Designing a minibinder against a Stenotrophomonas head-tail joining protein

A phenylalanine stood out near the amino terminus of the target, the head-tail joining protein from Stenotrophomonas. Its ring projected from a helix that mixed hydrophobic side chains with aspartates and a glutamate. Every structure and outcome described here was computed, and none was measured at the bench.

Target sequence: MSDADMAFADLHVDLFEVFGRDGTVRRGSADAVPVRVVIEQGVERYGTNGEVVATVTVLSFMSSQWVPSAGDVVAVGAWIKKVEVLDSDDGFVAKAVMYG

Starting binder, 83 residues: EEEEEEEEEEEIENPLRQMIRRLQYWIENDDEFDEDEVEFLQEIIRQLRQLLRNISPRTKRMARKIFELLKELKRAYRRRRRR

Folding the sequences together gives this model.
Amino acid sequence: MSDADMAFADLHVDLFEVFGRDGTVRRGSADAVPVRVVIEQGVERYGTNGEVVATVTVLSFMSSQWVPSAGDVVAVGAWIKKVEVLDSDDGFVAKAVMYG
Amino acid sequence: EEEEEEEEEEEIENPLRQMIRRLQYWIENDDEFDEDEVEFLQEIIRQLRQLLRNISPRTKRMARKIFELLKELKRAYRRRRRR
Repeated sequence: MSDADMAFADLHVDLFEVFGRDGTVRRGSADAVPVRVVIEQGVERYGTNGEVVATVTVLSFMSSQWVPSAGDVVAVGAWIKKVEVLDSDDGFVAKAVMYG
Repeated sequence: EEEEEEEEEEEIENPLRQMIRRLQYWIENDDEFDEDEVEFLQEIIRQLRQLLRNISPRTKRMARKIFELLKELKRAYRRRRRR
């Protein structure tokens, strides 16, 4: 709890400080919540034969701050996108595939 | 002249330098990480130093690589603790 888990948490805060952007996320009619997210555009998805079958935008959240769900609306400046699906959550980083 | 320009540049570099210092401190002072985990931490430090020298901190490919290394570190640590 206090040792390695704290170090991992601190490292994630640092990574989001370096690579992240401040924005908001809104779920349904609830008030928007401030979040810091890492935006990765042009992420290639591969088929079983190694061919590119899709190119998606992935948002990373710190799981302690927010775990995205389908329908969440994320705004970063003028960039506004809706969460399509939760891709993964390892307890520190939750990644979501975004519509569009 | 405008001092705000210096603030912006130092802000970007400061987070990277701070992160490198923190990682080095953990390697030197934390018994929680074994040799494989230290290797992952050292690779993260190398990538961050590369960002400081030649590549914009906003590079998407570097962020992805660092997140991948961190993911591998977390997996190695969790595997070791489960025993």

In the starting model, the binder's first helix lay against the target helix from A7 to V18. Its third helix covered that phenylalanine, F8, along with target H12, L15 and F19, and formed salt bridges to target E40 and D90. Each variant was made from the incumbent, the best design up to that point, and was judged against it.

With E to R at position 11 and W to L at position 26, predicted affinity increased, and both changes were kept. In the binder's first helix, E11 had made no steady contact, whereas R11 lay near the like charge of target R36. Binder W26 had covered target A7 and L11, while the smaller leucine reached only A7. Binder R22 gained contact with target L11, but binder M19 and L70 lost it. These contacts did not explain the gain, and neither change could be credited alone.

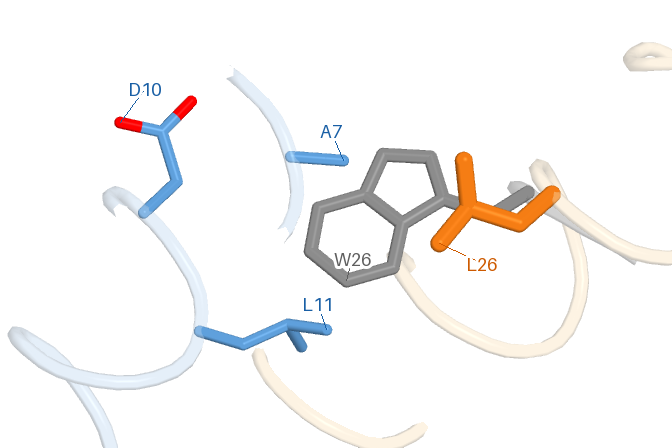
W to L at binder position 26 beside target A7, D10 and L11, with the old side chain gray, the new one orange and the target's residues blue. Dashes in these pictures mark polar contacts in a single prediction; the discussion ignores those that don't recur across predictions.

For the variant with L to Q at position 73 and K to E at position 74, modelled binding strength shrank sharply, and the incumbent stayed. In the third helix, binder L73 had rested on target F8. Binder K74 had lain against target F8, H12 and F92, with a hydrogen bond to H12 and a salt bridge to D90. The variant could not be placed reliably on the target. A polar amide beside a phenyl ring and a negative charge facing an aspartate were both plausible causes.

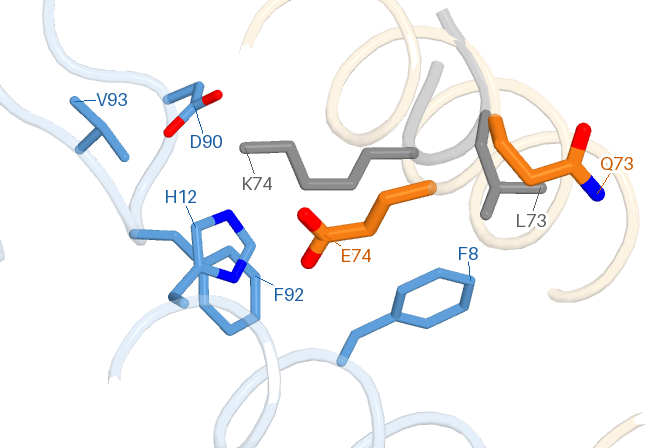
L to Q at binder position 73 and K to E at position 74, with target F8, H12, D90 and F92.

I'd call R to H at position 22 with F to L at position 33 a predicted loser for binding, and the pair was dropped. Binder R22 had formed salt bridges to target D10 and D14, and binder F33, in a loop, had touched target A4 and F8. No dependable arrangement emerged for the variant. Histidine, shorter and mostly uncharged, probably could not replace those bridges, and leucine offered less surface than phenylalanine, though either change might have been responsible.

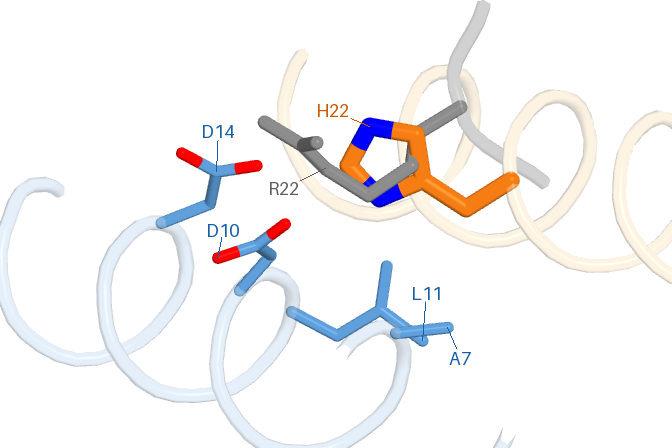
R to H at binder position 22, with target A7, D10, L11 and D14.

Given Q to R at position 18 and M to A at position 19, computed affinity rose, and this variant became the incumbent. Binder Q18 had simply touched target D14, whereas arginine added salt bridges to D14 and E17. Binder M19 had leaned on target D14 and L15, while alanine only grazed L11 and D14. Meanwhile binder I66, F67 and L70 gained contacts with target L15, F19 and L11, respectively. The positive charge may have suited this acidic patch, and the smaller residue may have let the third helix settle closer.

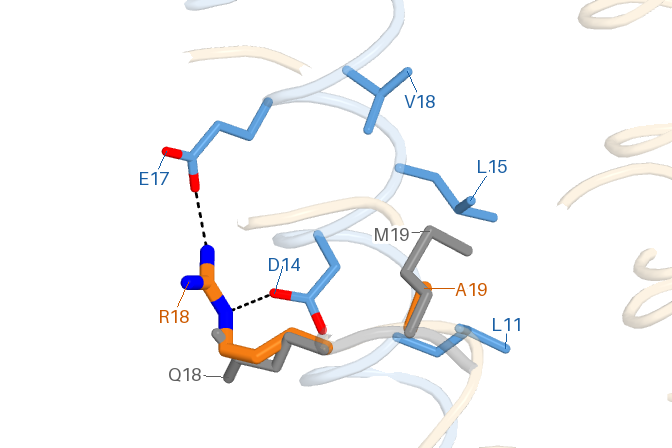
Q to R at binder position 18 and M to A at position 19, with target L11, D14, L15 and E17.

For the variant with L to H at position 73, predicted binding weakened greatly, and the change was discarded. Binder L73 had met target F8, and with histidine there the complex could not be modelled with confidence. Because this change came alone, it suggested that the phenyl ring needed a nonpolar neighbor, in keeping with the earlier variant that carried glutamine here.

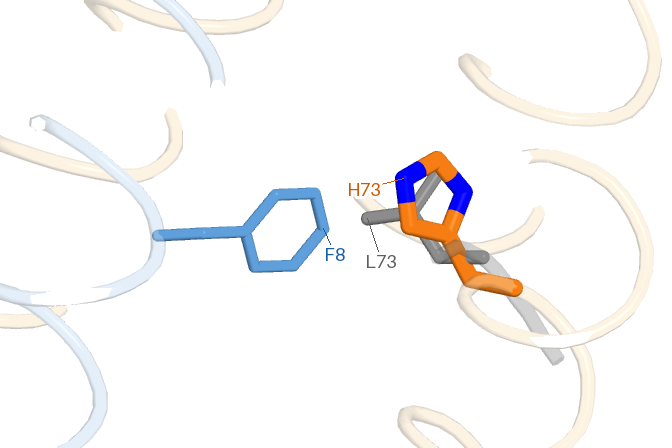
L to H at binder position 73, with target F8.

I'd judge L to N at position 16 with L to V at position 23 a loss for modelled binding, so the incumbent stood. Binder L16 had nestled against target V18, which asparagine hardly reached. Valine at binder position 23 kept leucine's contact with target L11. Lost hydrophobic packing at position 16 was the visible suspect, but valine's poorer fit to a helix could also have contributed.

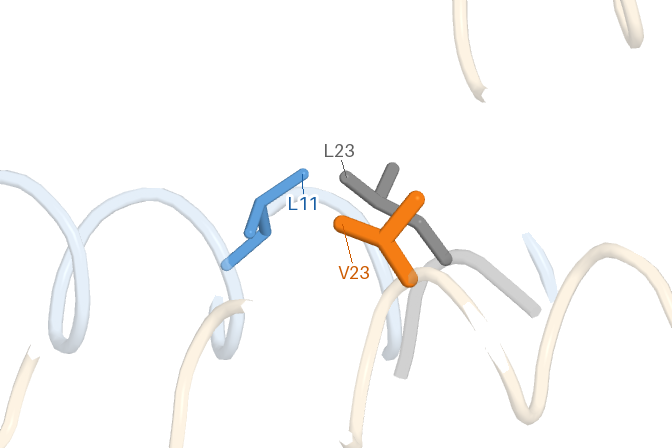
L to V at binder position 23, with target L11.

After P to H at position 15, expected affinity increased, and the histidine was carried forward. Proline had touched target E17 and V18, whereas histidine lay against D14 and E17 and hydrogen-bonded to D14. Elsewhere, binder R11 gained a salt bridge to target E17 as binder R18 lost its own, and binder R58 reached target V18 and hydrogen-bonded to its backbone. A hydrogen-bond donor probably suited the acidic surroundings, and removing proline may also have steadied the first helix.

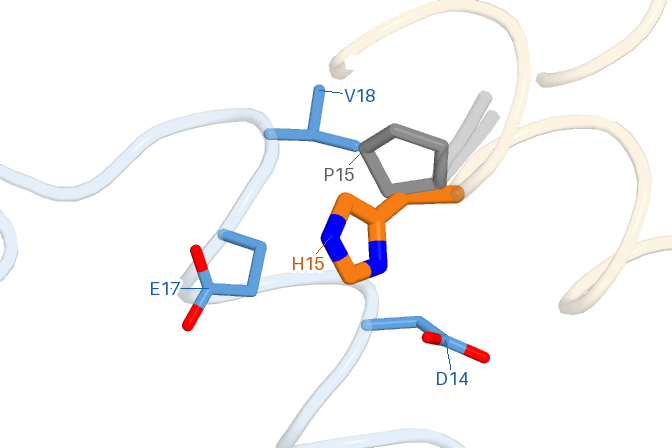
P to H at binder position 15, with target D14, E17 and V18.

For the variant with L to E at position 26, computed binding strength grew, giving a new incumbent. Glutamate touched target A7, just as leucine had. Binder A19 gained packing and a backbone hydrogen bond with target D14, while binder D30 came near the like charge of target D3. The local contacts did not account for the result. Perhaps this position lay partly in solvent, where a polar side chain would be more comfortable than tryptophan or leucine.

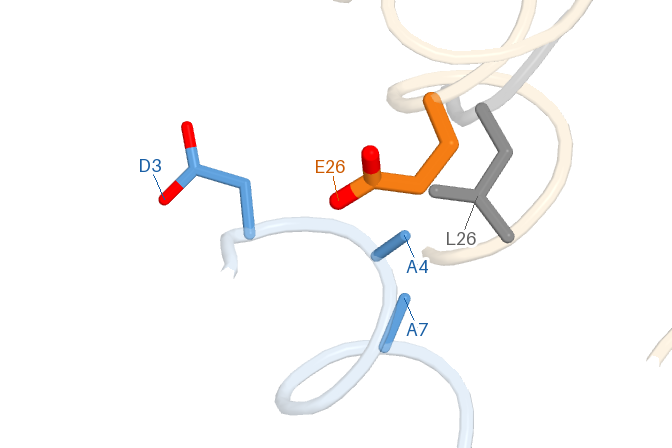
L to E at binder position 26, with target D3, A4 and A7.

I'd rate L to A at position 52 a predicted setback for binding, and leucine was retained. Neither residue, in the binder's second helix, made steady contact with the target. Yet binder A19 lost its hydrogen bond to target D14, and binder F67 lost contact with target F19. The leucine may have supported the binder's own fold and so helped position the helices that faced the target.

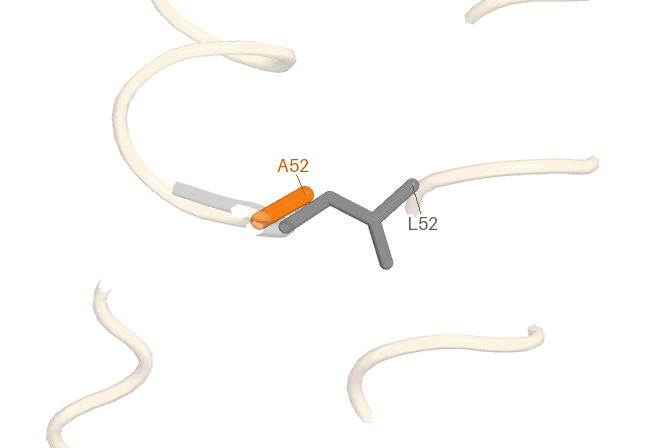
L to A at binder position 52, with no target residue close enough to be drawn.

With L to M at position 41 and K to Y at position 71, predicted affinity went up, and both changes joined the incumbent. Position 41, in the second helix, had no steady target contact before or after. In the third helix, binder K71 had made none either, and tyrosine only brushed target D90. Binder L70 lost a contact with target F8. Nothing in these contacts clearly explained the improvement.

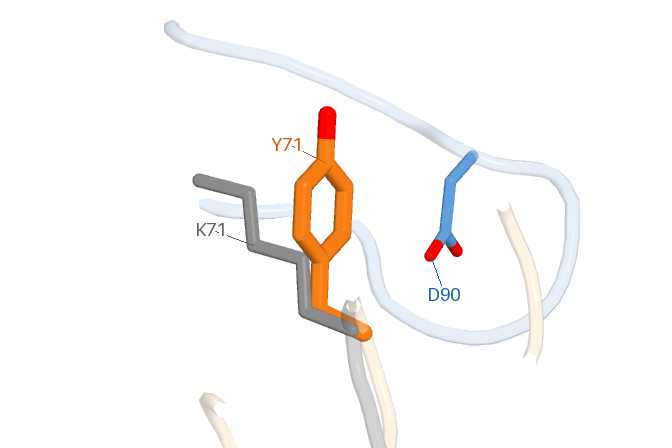
K to Y at binder position 71, with target D90.

For the variant with E to R at position 10 and K to R at position 60, modelled binding strength held about level, and neither change was adopted. Binder position 10 formed no lasting contact with either charge. At position 60, in the third helix, arginine hydrogen-bonded to the backbone of target Q41, where lysine had lacked a steady partner. Such a bond may have gained little over bonding to water.

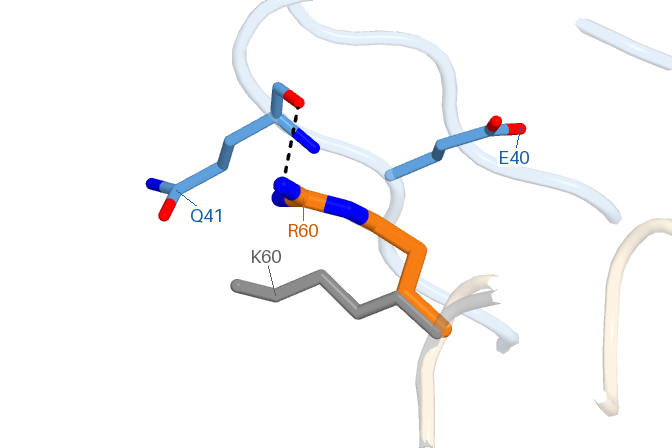
K to R at binder position 60, with target E40 and Q41.

I'd call P to N at position 57 with A to M at position 63 a loser for computed binding, and the incumbent remained. Position 57, in a binder loop, had no steady target contact in either form. Binder A63 had touched target F19, and methionine extended that to V38 and E40. Binder L16 and A19 also gained contacts, but binder R11 lost its salt bridge and hydrogen bond to target E17. Replacing a rigid proline might have loosened the loop and shifted the helices.

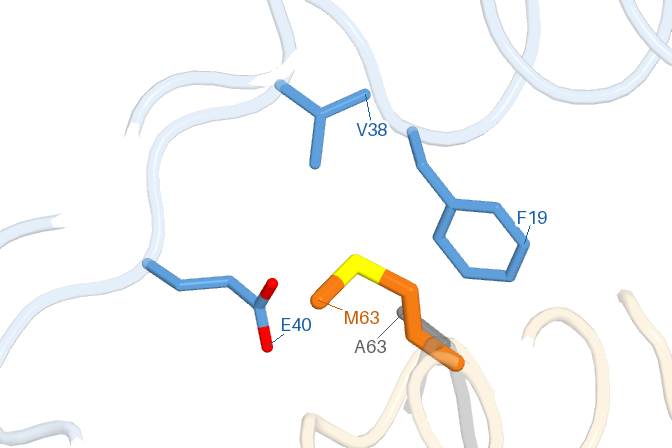
A to M at binder position 63, with target F19, V38 and E40.

Given R to Y at position 18 and L to Y at position 23, expected affinity fell steeply, and both changes were rejected. Binder R18 had formed a salt bridge to target D14, and binder L23 had sat against target L11. The variant's position on the target was too uncertain to reveal new contacts. One tyrosine removed a complementary charge and the other may have been too bulky, but their effects could not be separated.

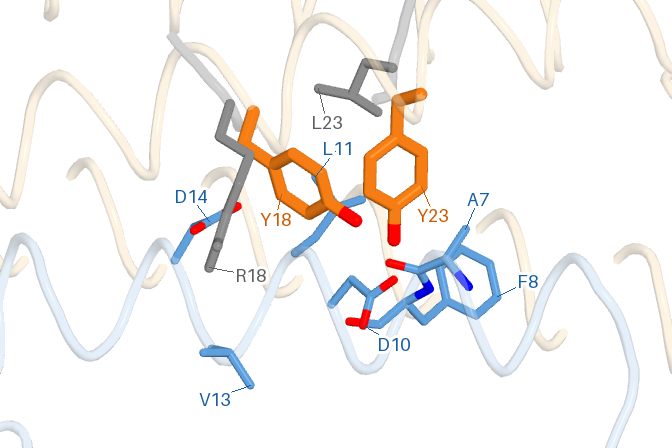
R to Y at binder position 18 and L to Y at position 23, laid onto the incumbent's pose, with target A7, F8, D10, L11, V13 and D14.

For the variant with K to R at position 60 alone, predicted binding strength stayed about the same, so lysine remained. Lysine had made no steady contact, and this time arginine merely skimmed target Q41. The hydrogen bond seen earlier was therefore probably incidental, with either basic residue serving about equally well.

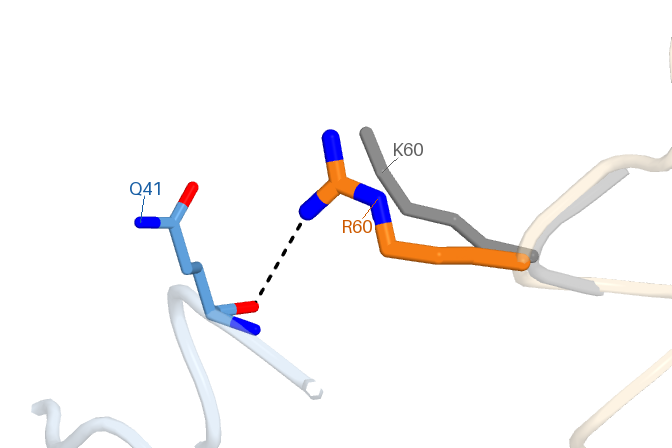
K to R at binder position 60, with target Q41.

I'd count R to A at position 22 with K to S at position 74 a heavy loss for modelled binding, and neither was kept. Binder R22 had touched target A7 and formed a salt bridge to D10, and alanine did neither. Serine at binder position 74 still touched target F92 but gave up lysine's contacts with F8, H12 and D90. Binder A19 also lost its hold on target D14. Both changed positions seemed to need reach and positive charge, as earlier variants had hinted, although neither was ever changed alone.

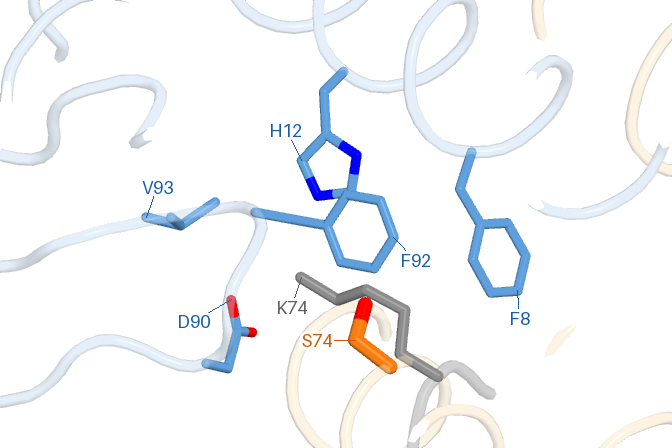
K to S at binder position 74, with target F8, H12, D90 and F92.

After A to M at position 63 alone, computed affinity roughly stayed put, as did the incumbent. Methionine again added target V38 and E40 to alanine's contact with F19, but binder F67 lost target V38, so one contact may simply have displaced another. This pointed to P to N at position 57, alone or in combination, as the source of the earlier pair's decline.

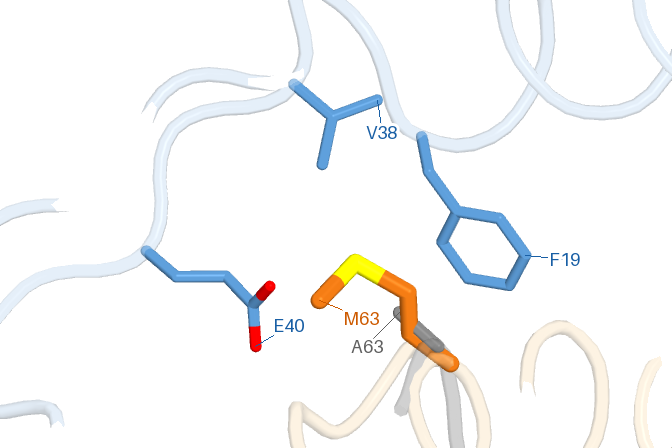
A to M at binder position 63, shown with target F19, V38 and E40.

The best design overall was the incumbent that arose with M41 and Y71, which also carried R11, H15, R18, A19 and E26. It was predicted to bind far better than the start, and its interface was modelled with confidence.

Final sequence: EEEEEEEEEERIENHLRRAIRRLQYEIENDDEFDEDEVEFMQEIIRQLRQLLRNISPRTKRMARKIFELLYELKRAYRRRRRR

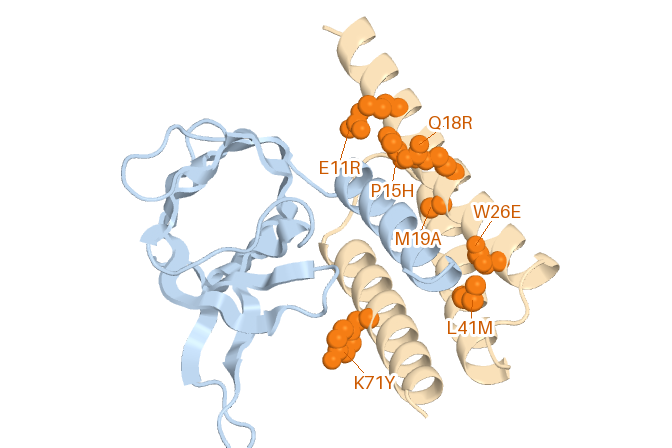
The whole final complex, with the target pale blue, the binder pale orange and the side chains that differ from the start as orange spheres.

The predictions favored a binder that covered the target helix's hydrophobic face with nonpolar side chains. Binder F33, L73 and Y77 surrounded target F8, with the clearest evidence for leucine at position 73. Binder L23 and L70 met target L11, binder L16 met target V18, and binder L51, A63, I66 and F67 gathered around target F19. Opposite the target's acids, the predictions favored long basic side chains and hydrogen-bond donors: binder R22 for target D10, binder H15 and R18 for target D14, binder R11 for target E17, and binder K74 for target D90 and nearby H12. Alanine sufficed at binder position 19, and glutamate was preferred to leucine at 26.

Extra contacts from binder positions 60 and 63 brought no predicted benefit. The models argued against a polar residue at position 73 and against trimming L52 to alanine, even though it lay away from the interface. On the less direct evidence of paired changes, they also disfavored removing the positive charges at 18, 22 and 74, or replacing binder L16, L23, F33 or P57.